Substitutions in a nanobody directed at a YdhG-like protein

The target was a YdhG-like domain-containing protein from Bacillota, or possibly one domain of it. The site considered here comprised helical surfaces, neighbouring loops and a small part of a strand. All structures and binding outcomes below were computed, and none was measured in an assay.

Target sequence: MMKTEFKSVDQYIENCPPEQQAVLREVRKIIHDTIPEAQEKISYDMPTFELFGGNVIHFAANKAHLGIYPGAAAIVAFAEKLSVYKTTKGAIQIPYTEPLPKQLIEEITEFCAHEREEKYKNKKR

Starting nanobody sequence: DVQLQASGGGSVQAGGSLRLSCVASQNISSFKSMGWYRQVPGSQRERVALIYDGKTRYAGSVEGRFTISRDNAKNSIYLQMNNLKPEDSAVYYCRAYLDGYYWGQGTQVTVSS

Here is the predicted structure of the unmutated complex.
Amino acid sequence: MMKTEFKSVDQYIENCPPEQQAVLREVRKIIHDTIPEAQEKISYDMPTFELFGGNVIHFAANKAHLGIYPGAAAIVAFAEKLSVYKTTKGAIQIPYTEPLPKQLIEEITEFCAHEREEKYKNKKR
Amino acid sequence: DVQLQASGGGSVQAGGSLRLSCVASQNISSFKSMGWYRQVPGSQRERVALIYDGKTRYAGSVEGRFTISRDNAKNSIYLQMNNLKPEDSAVYYCRAYLDGYYWGQGTQVTVSS
Repeated sequence: MMKTEFKSVDQYIENCPPEQQAVLREVRKIIHDTIPEAQEKISYDMPTFELFGGNVIHFAANKAHLGIYPGAAAIVAFAEKLSVYKTTKGAIQIPYTEPLPKQLIEEITEFCAHEREEKYKNKKR
Repeated sequence: DVQLQASGGGSVQAGGSLRLSCVASQNISSFKSMGWYRQVPGSQRERVALIYDGKTRYAGSVEGRFTISRDNAKNSIYLQMNNLKPEDSAVYYCRAYLDGYYWGQGTQVTVSS
């Protein structure tokens, strides 16, 4: 029986099918290089980047696509650039047959980091 | 292709000030973000200050002491560091985003007590 909870992003990726590992490492690098001060963790059973004690962005391997989970505000803010992808309220689906949109992922990540910092500042009043 | 040249580091006593400069090879008015990061050996780079979407943000440890600014005419981004503390000692890097991220070379800041 495979555990459904991982303790690290490395463990998560290593337990994915080999054909998915390259794209997972690629998206991990893109996000890390965008916000190198962020911490990695597992949240909601997904690789997660954290700033100011809160979640910034998640990613996960799904059967047919890489999932990126920046939250609803990012989906709204980037609606035009995301029009070529299937999206839900808080998720972006990138088919494994498509190259990663590096610049778009960078822009969304910075947006999410900014939103996280603003939320942290408002909590402090 | 963007090149960034950081300068202005040096040694200073605690309580002192330094101003870091970062000169870009092209017009900085087109950059979507600009920031300063610092790194102590063996640690991850820490974001110190950022200009994004016309707004400035600072790490909590430097808020009220450091100010990021820009001078479009000189294609330069600055970090004014006041009331420096020994824990501010690090290599400082500027970073800008245009069509990707570009890093400047580091400049060393050393604060002695």

Residues were numbered sequentially along each chain, rather than by an antibody convention. Each mutant was made from the running best, initially the starting nanobody, and compared with it. Substitutions were always in the binder, within the loops CDR1, CDR2 and CDR3.

Mutant 1. Changing leucine 50 to isoleucine and tyrosine 52 to proline, both in CDR2, produced looser predicted binding. Neither this mutant nor the starting nanobody could be placed reliably on the target, so contacts offered no explanation. The starting sequence remained the running best.

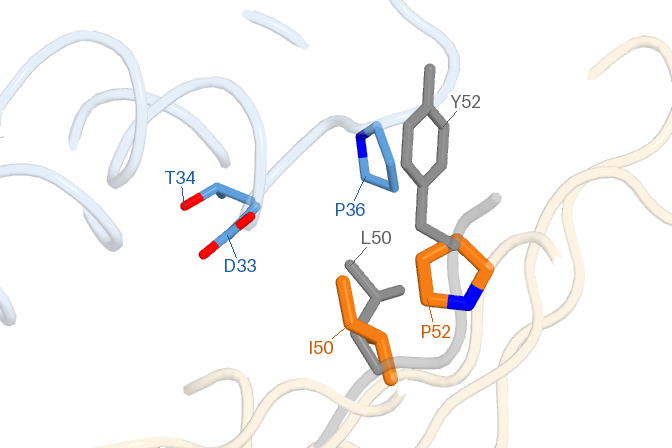
Binder Ile50 and Pro52 with target Asp33, Thr34 and Pro36, the old binder overlaid on the new pose, with old side chains gray, new ones orange and target residues blue. In every panel, a dashed line is a polar contact in that particular model; some don't hold up in repeat predictions, and the text doesn't count them.

Mutant 2. With leucine 50 to alanine in CDR2 and arginine 95 to tyrosine in CDR3, the modelled interface was likely worse. The pair shortened a hydrophobic side chain and removed a positive charge, but the binder's placement stayed uncertain. Both were discarded.

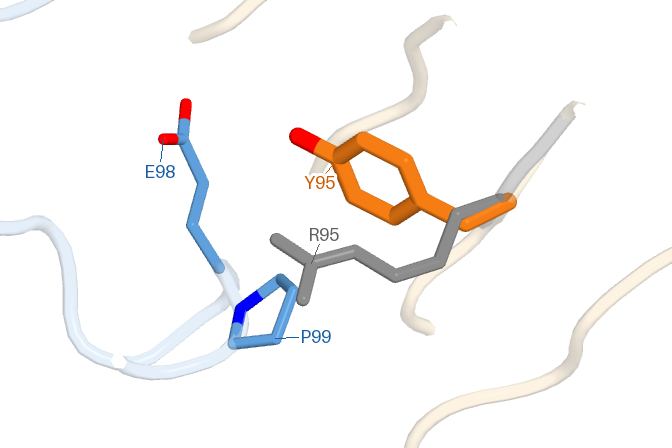
Binder arginine 95 to tyrosine, overlaid, with target Glu98 and Pro99.

Mutant 3. Our calculations indicated that lysine 55 to asparagine and arginine 57 to histidine in CDR2, with arginine 95 to threonine, disfavored complex formation. Three long, positive side chains became shorter and largely neutral. No dependable pose emerged, and the set was dropped.

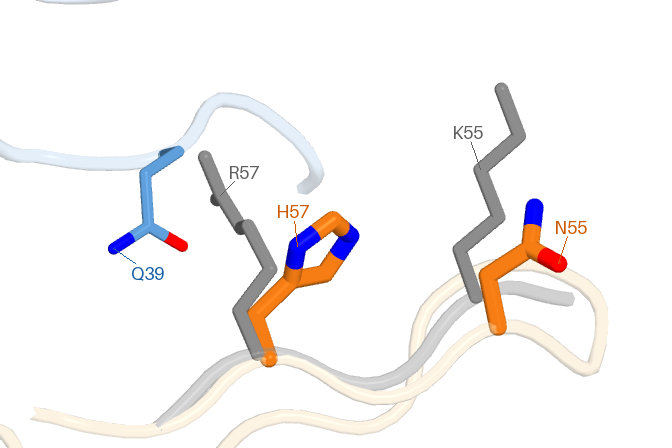
Binder Asn55 and His57, overlaid on their predecessors, with target Gln39.

Mutant 4. Lysine 32 to leucine in CDR1, arginine 57 to lysine and arginine 95 to glutamine together loosened predicted binding. Of these positions, only 57 kept its charge. The geometry remained unresolved, and the running best stood.

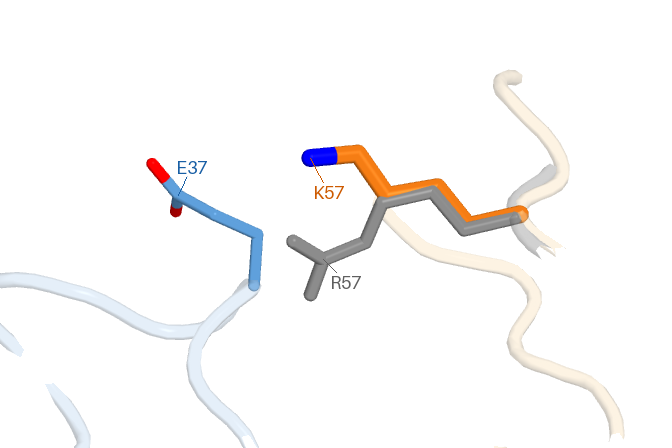
Binder arginine 57 to lysine, overlaid, with target Glu37.

Mutant 5. For arginine 57 to valine, tyrosine 58 to isoleucine and arginine 95 to methionine, the computed interface was likely poorer. All three replacements were hydrophobic and could not form salt bridges, although no trustworthy contacts linked this to the result. None was kept.

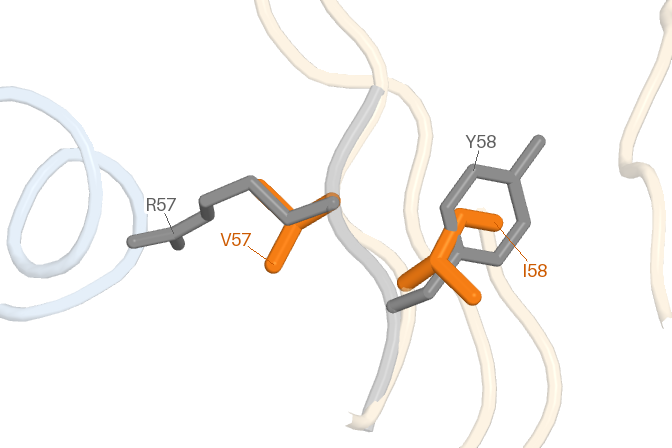
Binder Val57 and Ile58, overlaid on their predecessors, with no target residue close enough to draw.

Mutant 6. Tyrosine 52 to lysine with lysine 55 to glutamate was calculated to disfavor association. The pair moved a positive charge along CDR2 and added a negative one without establishing a pose, and it was set aside.

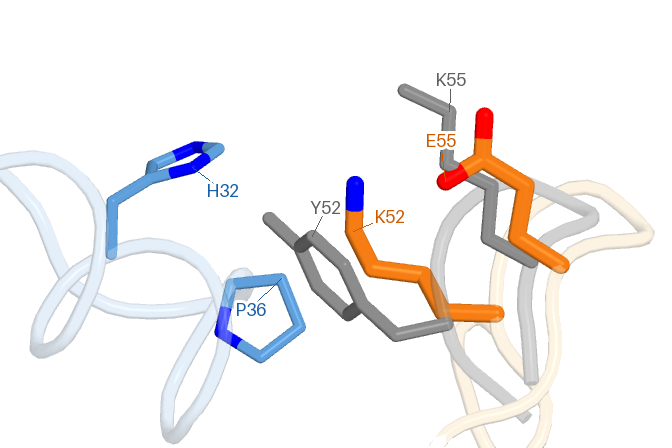
Binder Lys52 and Glu55, overlaid on their predecessors, with target His32 and Pro36.

Mutant 7. Leucine 50 to alanine, tyrosine 52 to phenylalanine and tyrosine 101 to arginine produced weaker predicted binding than the running best. Trimming CDR2 while adding a positive charge to CDR3 left the orientation in doubt. The starting sequence was retained.

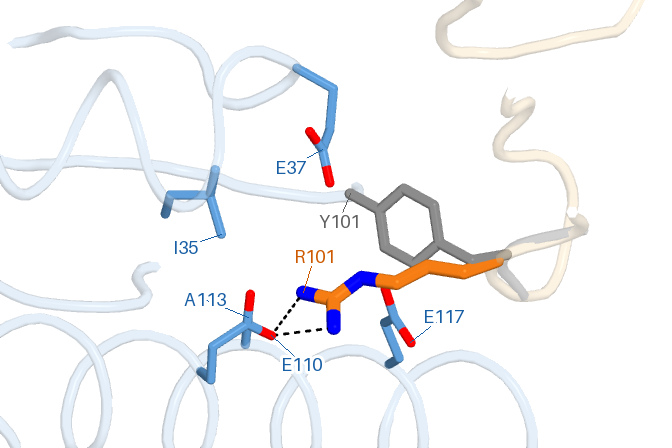
Binder tyrosine 101 to arginine, overlaid, with target Glu37, Glu110 and Glu117.

Mutant 8. The modelled interface for tyrosine 52 to glutamate, aspartate 99 to glutamate and glycine 100 to isoleucine was likely worse. Replacing glycine restricts the backbone, here in CDR3, but without a credible pose no cause could be assigned. The mutant was abandoned.

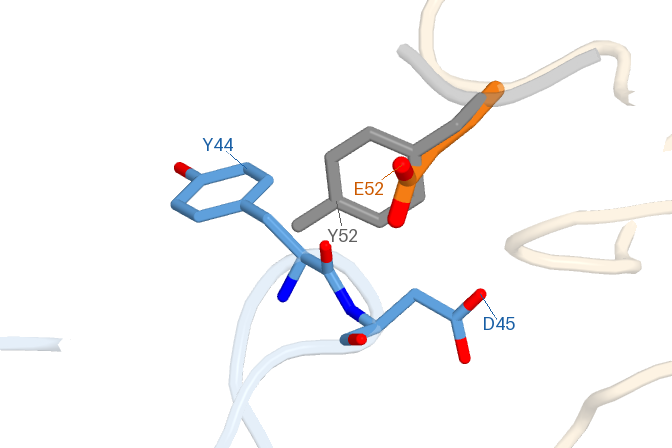
Binder tyrosine 52 to glutamate, overlaid, with target Tyr44 and Asp45.

Mutant 9. Our calculations indicated that tyrosine 52 to leucine with tyrosine 101 to asparagine disfavored the complex. CDR2 and CDR3 each lost an aromatic ring, a broad surface often useful for packing. Placement remained uncertain, and both tyrosines were retained.

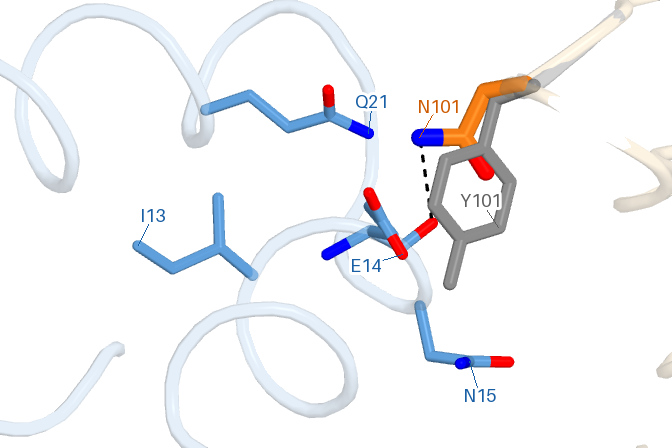
Binder tyrosine 101 to asparagine, overlaid, with target Ile13, Glu14, Asn15 and Gln21.

Mutant 10. Tyrosine 52 to aspartate and tyrosine 101 to glutamate gave looser predicted binding. The same rings now gave way to negative charges, again without interpretable contacts, and the running best was unchanged.

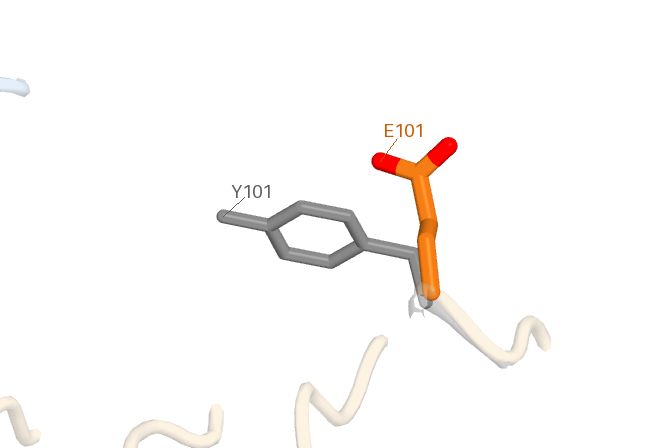
Binder tyrosine 101 to glutamate, overlaid, with no target residue within drawing range.

Mutant 11. With tyrosine 52 to arginine and leucine 98 to isoleucine, the computed interface was likely inferior. An extra positive charge in CDR2 and altered side-chain branching in CDR3 yielded no settled pose. Neither was adopted.

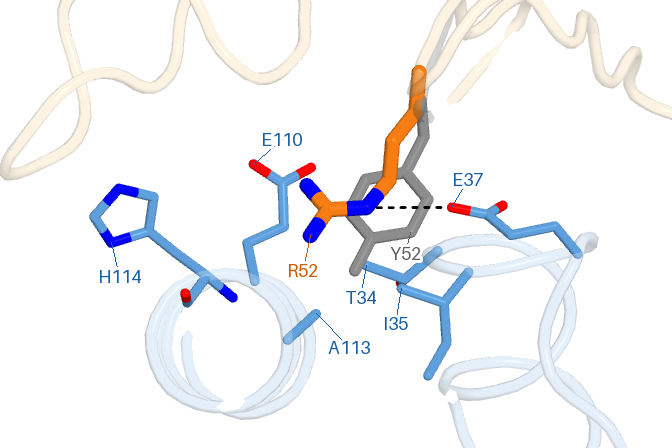
Binder tyrosine 52 to arginine, overlaid, with target Thr34, Glu37, Glu110 and His114.

Mutant 12. Tyrosine 52 to arginine with arginine 95 to aspartate was calculated to disfavor complex formation. The charge added in CDR2 was outweighed by a reversal in CDR3, but the pose was too doubtful to explain the result. The pair was discarded.

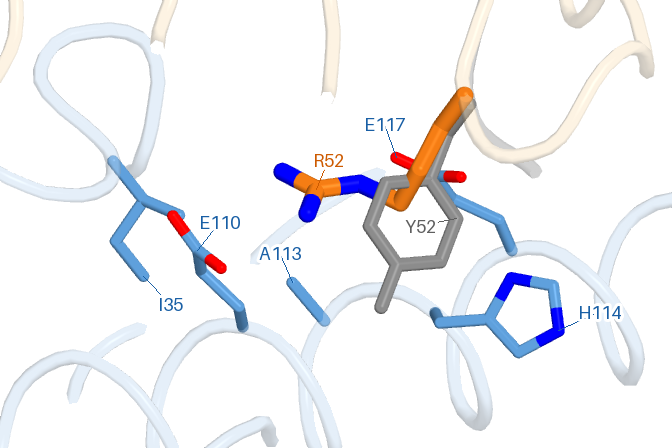
Binder tyrosine 52 to arginine, overlaid, with target Glu110, His114 and Glu117.

Mutant 13. Tyrosine 97 to arginine and aspartate 99 to isoleucine produced looser predicted binding. Both made CDR3 more positive, one by adding a base and the other by removing an acid. No reliable complex formed, and the starting sequence stayed in place.

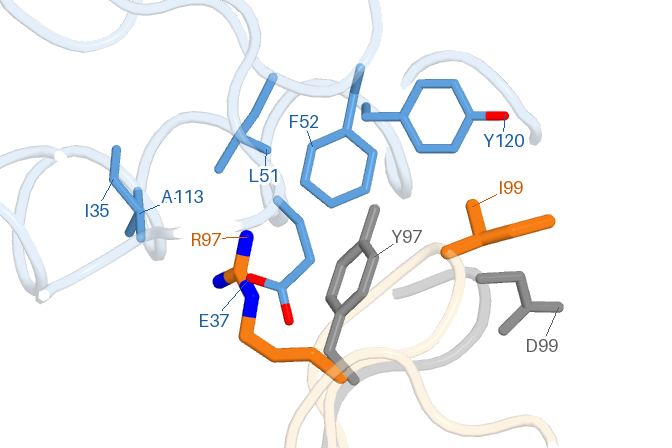
Binder Arg97 and Ile99, overlaid on their predecessors, with target Ile35, Glu37, Phe52 and Tyr120.

Mutant 14. For leucine 50 to tyrosine and tyrosine 97 to aspartate, the modelled interface was likely worse. CDR2 gained a ring while CDR3 traded one for an acid. Their partners on the target could not be established, and neither substitution was kept.

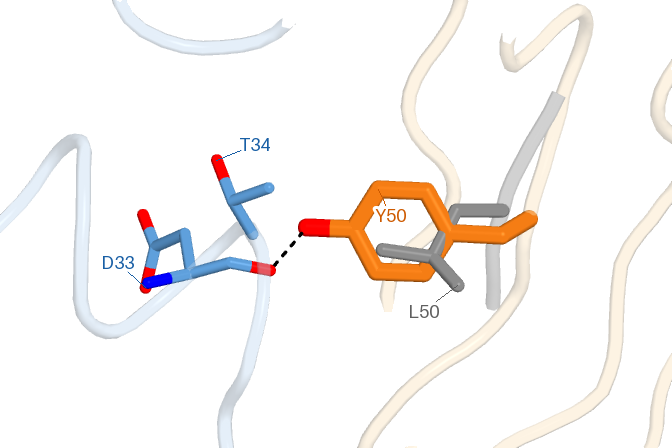
Binder leucine 50 to tyrosine, overlaid, with target Asp33 and Thr34.

Mutant 15. Our calculations indicated that isoleucine 28 to valine, tyrosine 97 to arginine and tyrosine 101 to phenylalanine strongly favored complex formation. The previously unplaced binder now took a defined position. In CDR3, Arg97 packed against target Glu110 and formed a salt bridge with it, while Phe101 lay against target Thr34, Glu106 and Glu110. Val28, in CDR1, made no consistent contact.

Arginine plausibly suited this acidic helix because its long side chain could both pack and pair with a carboxylate. Yet Arg97 had also been present in mutant 13, so any benefit apparently depended on its neighbours, and no single substitution could be credited. All three were carried forward in the new running best.

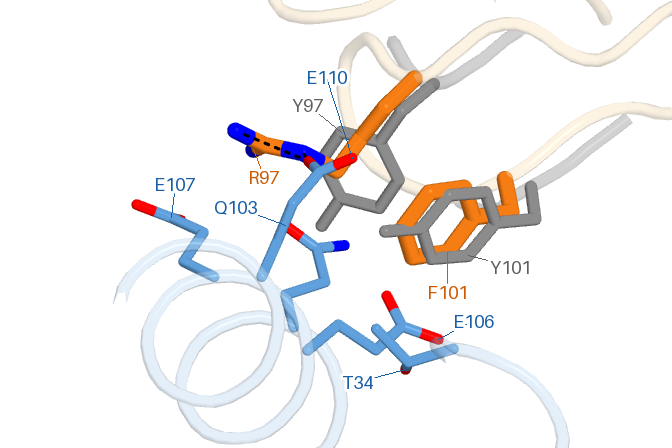
Binder Arg97 and Phe101 with target Thr34, Gln103, Glu106, Glu107 and Glu110.

Mutant 16. Leucine 50 to arginine and phenylalanine 101 to leucine produced much tighter predicted binding than the running best. In CDR2, Leu50 had only grazed target Glu110, whereas Arg50 formed a salt bridge with target Glu117. Leu101 kept the packing against target Thr34 and added Asp33, giving up the ring's contacts with Glu106 and Glu110. Elsewhere, binder Arg95 gained a salt bridge to target Glu110, and binder Arg97 gained packing against target Glu107.

The smaller leucine may have let CDR3 settle closer to the acidic helix while Arg50 anchored CDR2 farther along it, though the two effects were not separated. This mutant became the running best.

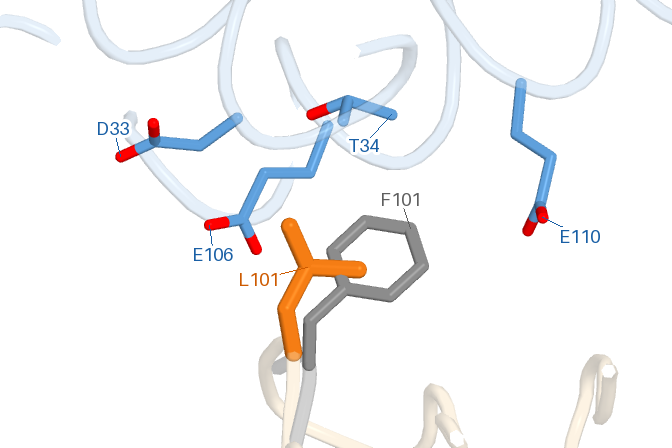
Binder phenylalanine 101 to leucine with target Asp33, Thr34, Glu106 and Glu110.

Mutant 17. With tyrosine 52 to histidine and tyrosine 58 to lysine, the modelled interface was likely far worse. Binder Tyr52 had packed against target Glu110 and His114, while Tyr58 had merely brushed target Glu117. After substitution the binder could no longer be placed reliably. The smaller, more polar histidine may have packed less well, but Lys58 could equally have contributed. Mutant 16 remained the running best.

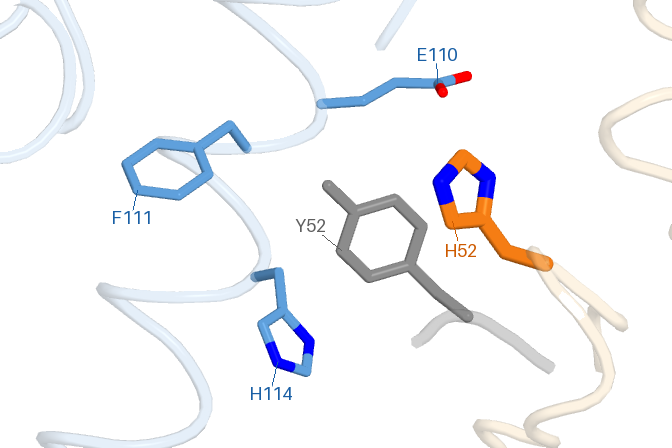
Binder tyrosine 52 to histidine with target Glu110, Phe111 and His114.

Mutant 18. Serine 33 to glutamate, tyrosine 52 to lysine and leucine 101 to tyrosine were calculated to disfavor the complex strongly. Binder Ser33, in CDR1, had hydrogen-bonded to target Glu110, Tyr52 had packed against Glu110 and His114, and Leu101 had rested on Asp33 and Thr34. The mutant lost its defined pose. Glutamate could have repelled target Glu110, lysine lacked a flat packing face, and tyrosine restored the starting residue at 101. Their shares of the loss were unknown, and none was kept.

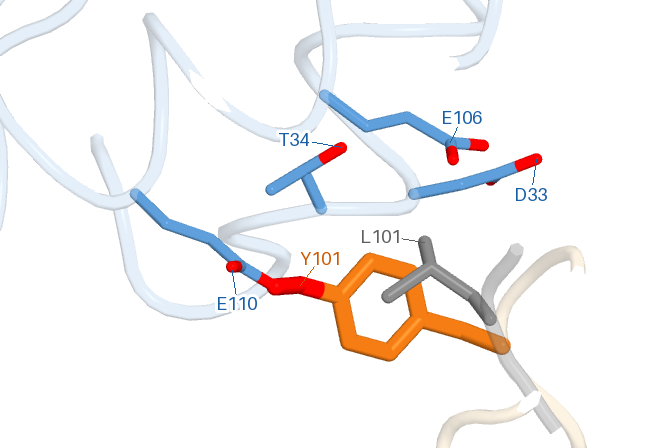
Binder leucine 101 to tyrosine with target Asp33, Thr34, Glu106 and Glu110.

The best design overall was mutant 16, which carried Val28, Arg50, Arg97 and Leu101. It had a confidently modelled interface and was predicted to bind far better than the starting nanobody.

Final nanobody sequence: DVQLQASGGGSVQAGGSLRLSCVASQNVSSFKSMGWYRQVPGSQRERVARIYDGKTRYAGSVEGRFTISRDNAKNSIYLQMNNLKPEDSAVYYCRARLDGLYWGQGTQVTVSS

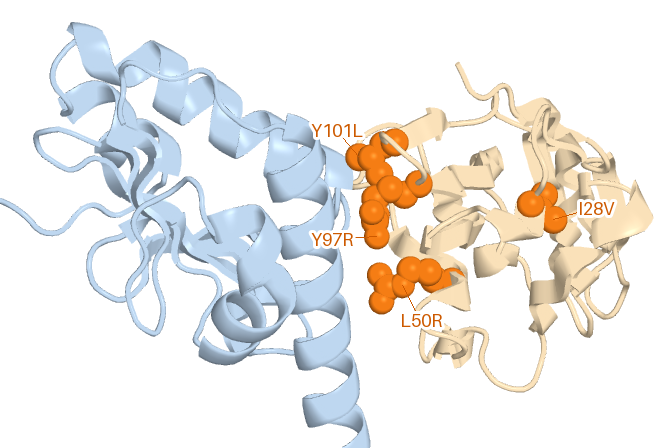
The whole final complex, with the target pale blue, the binder pale orange and side chains differing from the start as orange spheres.

The predictions favored positive side chains positioned along the target's acidic helix. Binder Arg95 and Arg97 paired with target Glu110, Arg47 and Arg50 with Glu117, and Lys55 and Arg57 with Glu118. Binder Glu63 supplied the opposite pairing with target Lys121. Around target Glu110, the preferred design also had a small hydrogen-bonding residue at binder position 33 and a tyrosine at 52.

The adjoining target segment called for packing and backbone hydrogen bonds. Binder Leu101 covered Asp33 and Thr34, whose backbone was bonded by Arg95. Framework Tyr37 and Trp103 packed against target Pro36, and framework Gln44 bonded to the backbone of Pro36 through Ala38 and to Gln39. The backbone of binder Asp99 bonded to target Gln103.

Although no substitution was tested alone, the predictions favored keeping Arg95 and Tyr52, since every mutant replacing either fared worse, and using a nonpolar side chain at 101. They argued against placing acids near target Glu110, and against adding positive charge without a suitably placed partner.